The target is the NTF2 fold immunity protein from Shewanella chilikensis.

Target sequence: MYSSEYFSVLYGFISEMHSWELKYFPLITEASSSDDLEMKESARNELLGIFDKYLTRKERKYGRQVSLSCSEPPEYSPDERVVTVEELKGKVIVVTEQLHGFKNQFRYILHSRGGGWKIDRKDRYSDFEGKWSKVNL

Starting minibinder: QDQVDLTDPKQREEFFEDLLVTIEIIAKEYKLNFTEEQIAEGAREYLKGYTSIYGQIGYSAKNVLDILVKQQ

The two are predicted to dock like this:
Amino acid sequence: MYSSEYFSVLYGFISEMHSWELKYFPLITEASSSDDLEMKESARNELLGIFDKYLTRKERKYGRQVSLSCSEPPEYSPDERVVTVEELKGKVIVVTEQLHGFKNQFRYILHSRGGGWKIDRKDRYSDFEGKWSKVNL
Amino acid sequence: QDQVDLTDPKQREEFFEDLLVTIEIIAKEYKLNFTEEQIAEGAREYLKGYTSIYGQIGYSAKNVLDILVKQQ
Repeated sequence: MYSSEYFSVLYGFISEMHSWELKYFPLITEASSSDDLEMKESARNELLGIFDKYLTRKERKYGRQVSLSCSEPPEYSPDERVVTVEELKGKVIVVTEQLHGFKNQFRYILHSRGGGWKIDRKDRYSDFEGKWSKVNL
Repeated sequence: QDQVDLTDPKQREEFFEDLLVTIEIIAKEYKLNFTEEQIAEGAREYLKGYTSIYGQIGYSAKNVLDILVKQQ
């Protein structure tokens, strides 16, 4: 049984993504000029910093680091609730549910990395399909 | 790259129209019964708060359908 450090990593990520979305949603939706380019570079650099802190290092060609997608209310919220936890050799699988927005169930796969934990993958559960599919972080 | 800028009215309208068609196709495949009005409202609510979307339209369509199913 691992310590609960992986919860701190997961909720640290969720919290920082929440803050990033709150900060950049209004800036992106109201952008109109050359300040737009500088603002978008700042948004991307801050997001990549969050990814470096919490995610495994691998190439992620698509997703939020490219599109700078954010939402109101934020997709990530600290009140996202843990539903299940499965501890495996070198991995932990955490299923959560949103208490806000679209009420999605997500599945996060965390890997043990250099004395800590990193998030490797996020999946979403589809009720009408009855299956998990990979999604972008 | 299939990124859609939802702050651009033209990209938003084109994505919305494609999304409605895709939802109808998937709903028919899974024998889900929703009116055109339900589908349109679900799609509008799904897109309402996003600045952009990763452009895999099937993902968005399935999200809308999950929302609609939960509302029944």

All structures and binding outcomes here are computed predictions, and none has been measured in an experiment.

## Candidate 1: position 26

What does glycine in place of Ile26 do to the starting binder, the first parent? It makes binding far less likely, by the model, and is dropped. Ile26, in the binder's first helix, rests against the target's Phe128, while the candidate finds no reliable placement. Glycine probably costs both a hydrophobic contact and helix stability.

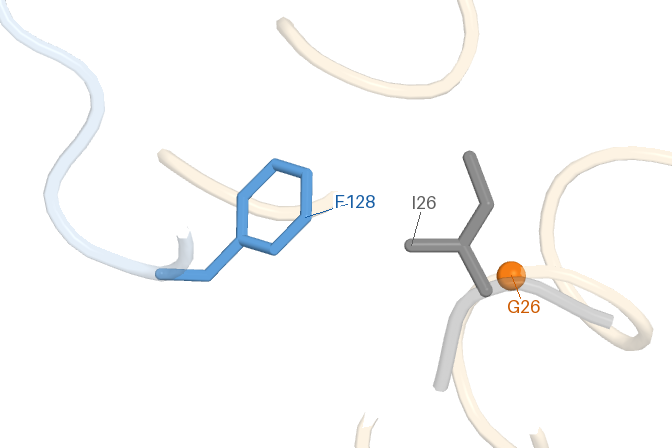
Glycine in place of Ile26 beside target Phe128, with the old side chain gray, the new one orange and target residues blue. Only one of the repeated predictions is pictured each time, with dashes for its possible hydrogen bonds; the text counts only contacts that most of the models share.

## Candidate 2: positions 32 and 45

What about arginine in place of Leu32, with aspartate in place of Glu45? The pair falls far behind in the prediction and is discarded. In the parent, loop residue Leu32 lies against target Phe128, and Glu45 in the second helix only grazes target Phe102. The candidate's docking is uncertain. Exchanging a hydrophobic contact for a charge is a plausible cause, but neither change is tested alone.

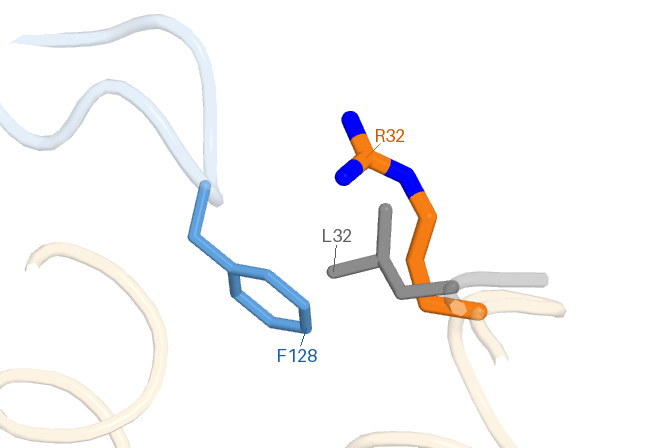
Arginine in place of Leu32, with target Phe128.

## Candidate 3: positions 50 and 69

How does the binder fare with phenylalanine in place of Tyr50 and isoleucine in place of Val69? It is about as likely to bind, by the model, so the parent stays. Either ring at loop position 50 meets target Ser71 and Phe102, suggesting that the hydroxyl is dispensable. In the third helix, Ile69 reaches target Phe128 more fully than valine does, and binder Lys70 now leans on target Lys103, without net benefit.

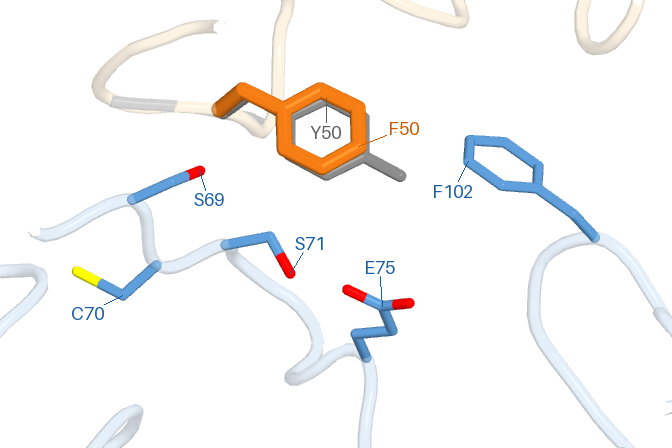
Phenylalanine in place of Tyr50, with target Ser71, Phe102 and nearby residues.

## Candidate 4: position 70

What follows from glutamate in place of Lys70? The candidate comes out behind in the prediction and is set aside. Lys70, in the third helix, forms a salt bridge with target Asp127 and hydrogen bonds to the backbone of target Phe102 and Lys103. With glutamate, no dependable complex emerges. It cannot donate those bonds and would probably repel Asp127.

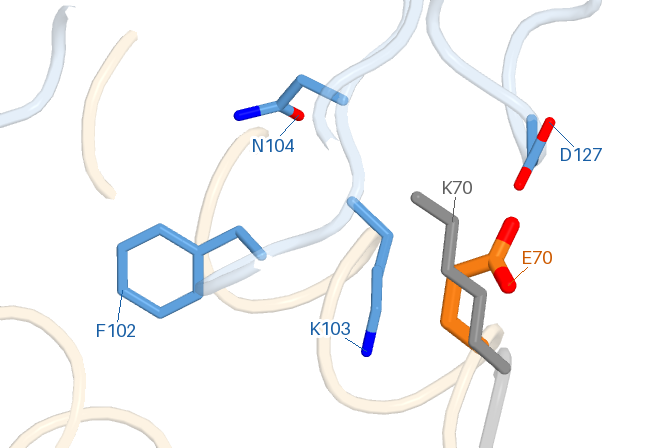
Glutamate in place of Lys70, with target Phe102, Lys103, Asn104 and Asp127.

## Candidate 5: positions 1 and 66

What happens with methionine in place of Gln1 and tyrosine in place of Asp66? Binding becomes less likely, by the model, and neither is kept. Gln1, at the binder's tip, merely brushes target Tyr62. Asp66, in the third helix, forms a salt bridge with target Arg124 and hydrogen bonds to target Ser126 and the backbone of Asp127 and Phe128. The candidate has no trustworthy placement. Losing that network is the likelier cause, though the pairing leaves this unproven.

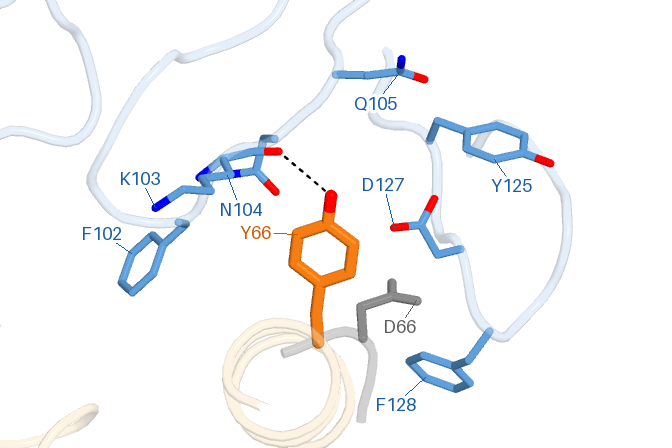
Tyrosine in place of Asp66, with target residues including Tyr125, Asp127 and Phe128.

## Candidate 6: positions 54 and 70

What is the effect of proline in place of Tyr54 and arginine in place of Lys70? This candidate comes out ahead in the prediction and becomes the parent. Loop position 54 gives up its contact with target Tyr62 for a light touch on target Asn136. Arg70 keeps the salt bridge to target Asp127 and the bond to Phe102's backbone, but loses the bond to Lys103 and approaches the like charge of Arg124. Binder Thr51 also settles against target Cys70. Proline may stiffen the loop, or arginine may fit better; their contributions cannot be separated.

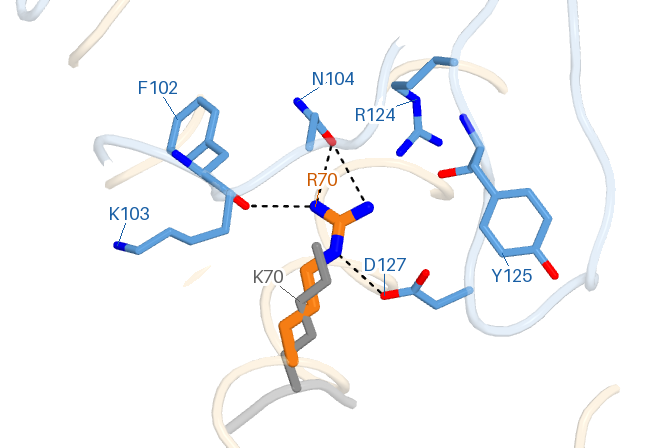
Arginine in place of Lys70, with target Phe102, Arg124, Asp127 and their neighbors.

## Candidate 7: positions 63 and 67

How do aspartate in place of Asn63 and threonine in place of Ile67 compare? They leave the binder far less likely to bind, by the model, and the parent stands. From the third helix, Asn63 contacts target Arg124 and Ile67 contacts target Phe102. Although aspartate might seem a natural partner for arginine, the candidate docks without confidence. This patch may prefer nonpolar side chains, but either change could be responsible.

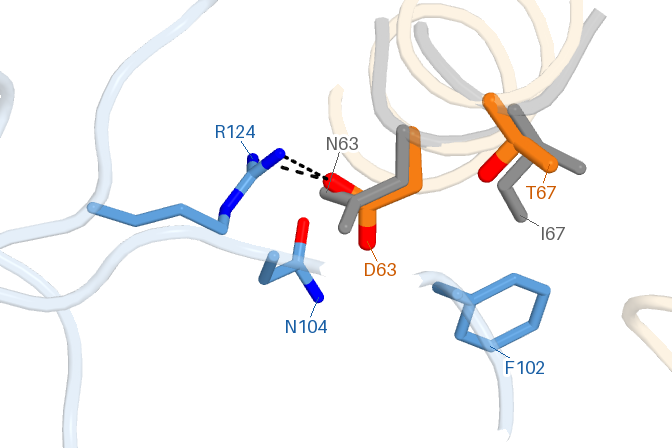
Aspartate in place of Asn63 and threonine in place of Ile67, with target Phe102, Asn104 and Arg124.

## Candidate 8: position 52

What does lysine in place of Ser52 do? The prediction puts it behind the parent, so serine stays. This loop serine nestles against target Ser67, and its backbone hydrogen bonds to target Ser69. Lysine makes no lasting contact, and the binder also loses packing from Thr7 to target Thr29 and from Thr51 to target Ile28 and Cys70. The long, charged side chain may unseat the loop.

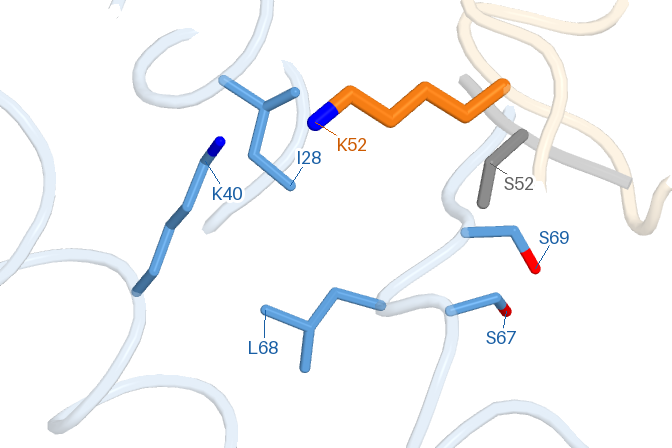
Lysine in place of Ser52, with target Ile28, Lys40, Ser67, Leu68 and Ser69.

## Candidate 9: position 70

What about histidine in place of Arg70? By the model it is less likely to bind, and arginine is retained. Histidine rests on target Lys103, without arginine's salt bridge to Asp127 or bond to Phe102's backbone. Packing also disappears between binder Thr51 and target Cys70, and between binder Asp66 and target Asp127. Together with the glutamate result, this suggests a need for a long, positively charged side chain.

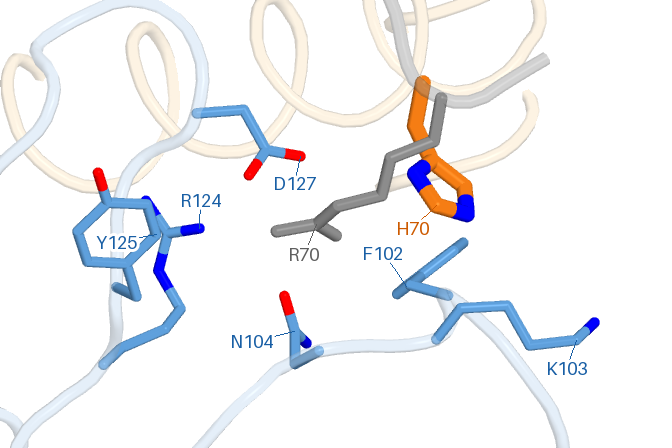
Histidine in place of Arg70, with target Phe102, Lys103, Asp127 and adjacent residues.

## Candidate 10: position 32

How does phenylalanine in place of Leu32 fare? It finishes level in the prediction and is not adopted. Both side chains lie against target Phe128, so either hydrophobic shape appears to serve. Binder Thr51 loses its packing with target Cys70 at no evident cost.

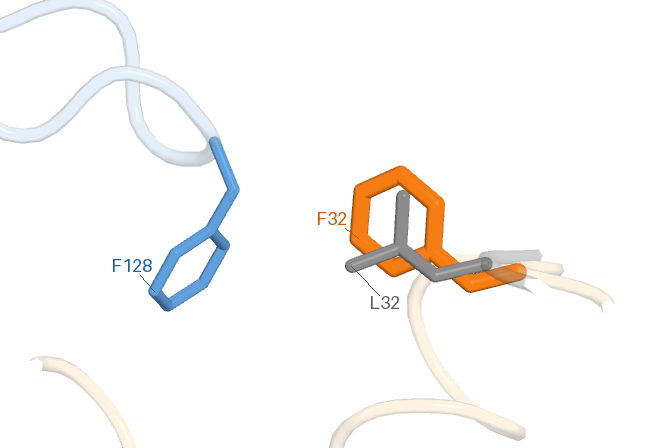
Phenylalanine in place of Leu32, beside target Phe128.

## Candidate 11: positions 48 and 66

What comes of arginine in place of Lys48 and proline in place of Asp66? The candidate lands far behind in the prediction and is dropped, with no reliable complex. Lys48, in the second helix, has no persistent target contact, whereas Asp66 holds the polar network around target Arg124 and Ser126. Proline would remove that network and could distort the third helix, making it the stronger suspect, though it is not tested alone.

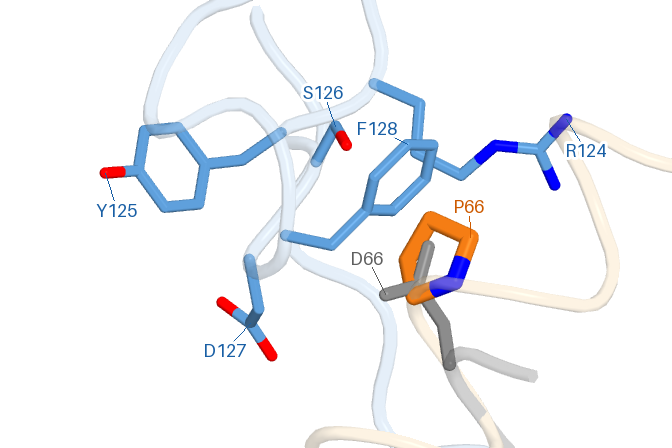
Proline in place of Asp66, with the target stretch from Arg124 to Phe128.

## Candidate 12: positions 50 and 65

What results from phenylalanine in place of Tyr50 and alanine in place of Leu65? The modeled likelihood of binding is about unchanged, and the parent remains. The ring at 50 again meets target Ser71 and Phe102. In the third helix, alanine still reaches target Phe128, so leucine's extra bulk seems unnecessary.

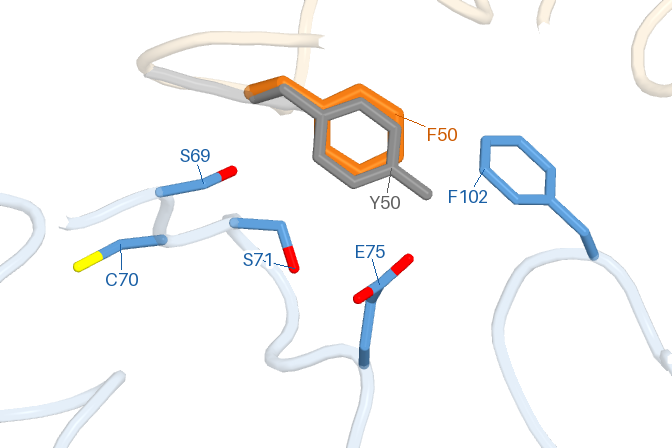
Phenylalanine in place of Tyr50, near target Ser69, Cys70, Ser71, Glu75 and Phe102.

## Candidate 13: position 69

What does isoleucine in place of Val69 do alone? It roughly ties with the parent in the prediction, and valine stays. A glancing touch on target Phe128 becomes real packing, but that ring already has several binder partners, and another may add little.

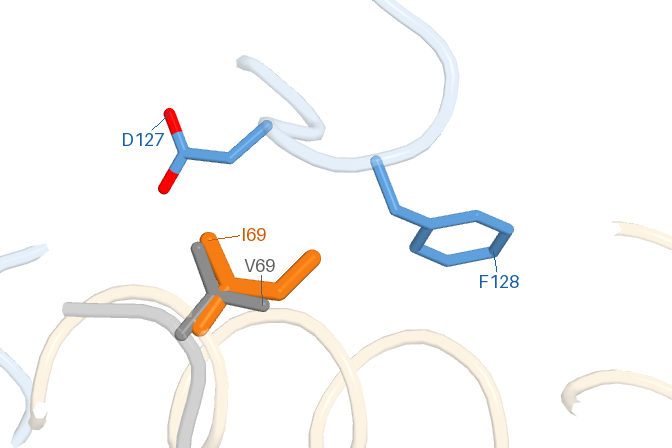
Isoleucine in place of Val69, with target Asp127 and Phe128.

## Candidate 14: position 63

And isoleucine in place of Asn63? The binder is more likely to bind, by the model, and this candidate becomes the parent. Isoleucine keeps asparagine's contact with target Arg124 and adds one with target Phe102. A nonpolar side chain plausibly suits the space between that ring and arginine's hydrocarbon stem.

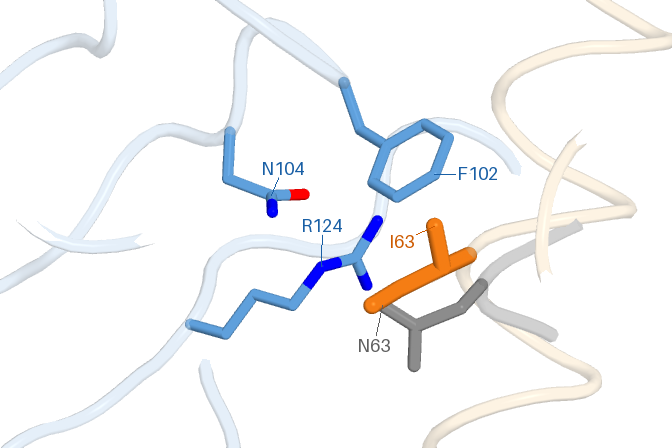
Isoleucine in place of Asn63, with target Phe102, Asn104 and Arg124.

## Candidate 15: position 63

How does leucine in place of Ile63 compare? Leucine comes out behind in the prediction, so isoleucine is kept. Both touch target Phe102 and Arg124, and the contacts do not explain the difference. Isoleucine's branch close to the backbone may give the better fit.

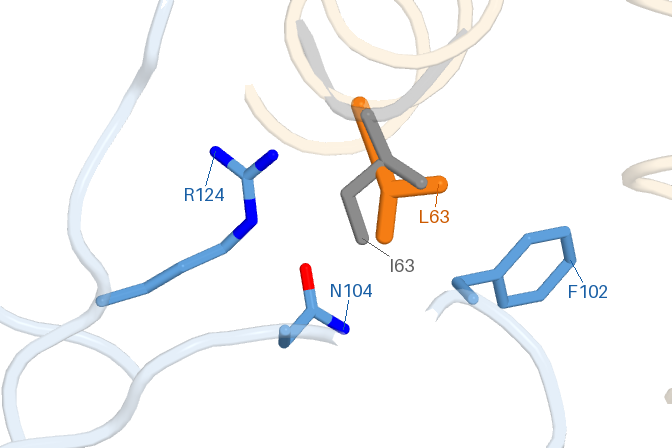
Leucine in place of Ile63, with target Phe102, Asn104 and Arg124.

## Candidate 16: position 59

What happens with glutamate in place of Tyr59? The model rates this candidate more likely to bind, making it the new parent. Tyrosine, in the third helix, lies against target Arg124 and Val135, while glutamate keeps only the Val135 contact. A negative charge might suit the nearby target Arg124 and Lys134, but no salt bridge appears, so the reason is uncertain.

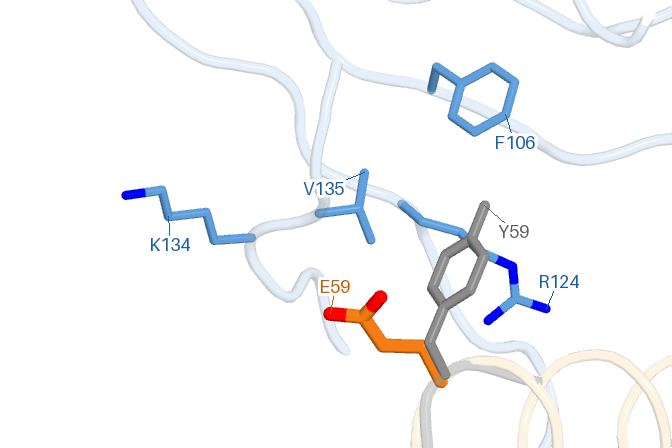
Glutamate in place of Tyr59, with target Phe106, Arg124, Lys134 and Val135.

## Candidate 17: position 3

What is the effect of isoleucine in place of Gln3? The prediction is essentially even, and glutamine stays. From the binder's opening loop, both residues touch target Val66 and Ser67. Extra hydrophobicity seems to bring nothing here.

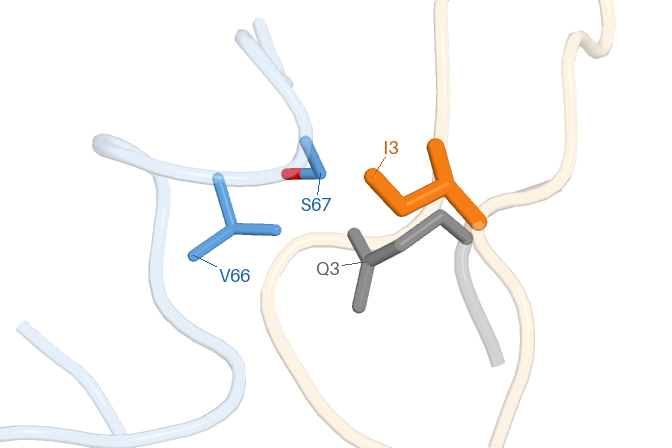
Isoleucine in place of Gln3, with target Val66 and Ser67.

## Candidate 18: positions 3 and 7

What about histidine in place of Gln3 and leucine in place of Thr7? By the model, binding is about as likely as before, and the parent is retained. Histidine keeps the contact with target Ser67 but loses Val66. In the same loop, leucine keeps threonine's contact with target Thr29 and adds Ile28. The effects may cancel, or both may be small.

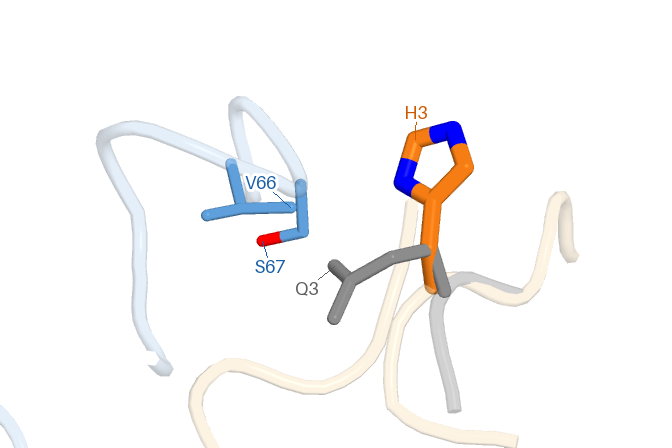
Histidine in place of Gln3, with target Val66 and Ser67.

## What the predictions favor

The best design is candidate 16, carrying Pro54, Glu59, Ile63 and Arg70. It comes out far ahead of the starting binder in the prediction, with a confidently modeled interface.

Final sequence: QDQVDLTDPKQREEFFEDLLVTIEIIAKEYKLNFTEEQIAEGAREYLKGYTSIPGQIGESAKIVLDILVRQQ

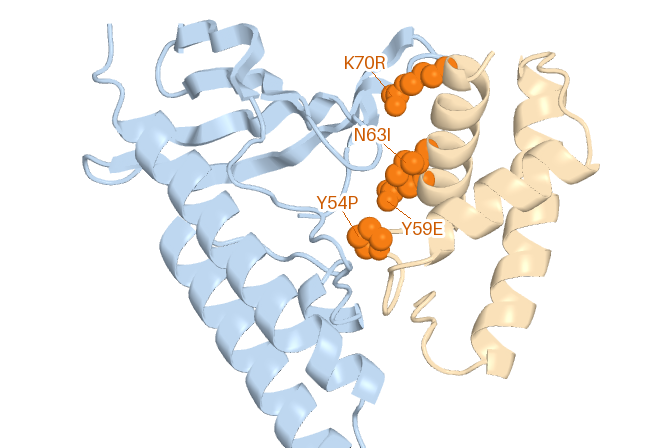
The final complex, with the target pale blue, the binder pale orange and side chains that differ from the start as orange spheres.

The predictions favor hydrophobic cover for two target rings. Phe128 is met by binder Ile26, Tyr30, Leu32 and Leu65, with phenylalanine tolerated at 32 and alanine at 65. Phe102 is met by binder Tyr46, Ile67, either tyrosine or phenylalanine at 50, and position 63, where isoleucine outperforms both asparagine and leucine.

Beside these, they favor aspartate at binder position 66, facing target Arg124 and Ser126, and a long positive side chain at 70, facing target Asp127. Glutamate is preferred to tyrosine at 59. Binder Tyr30 and Lys62 also engage target Glu129, though neither is varied. The binder loop from Gly49 to Ser52 hydrogen bonds along target Leu68 to Glu72 and appears to need a small residue at 52. Proline at 54 is supported only together with Arg70.

The predictions argue against glycine at 26, lysine at 52, and glutamate or histidine at 70. With less certainty, because the changes come in pairs, they also argue against arginine at 32, replacing Asp66, and combining aspartate at 63 with threonine at 67.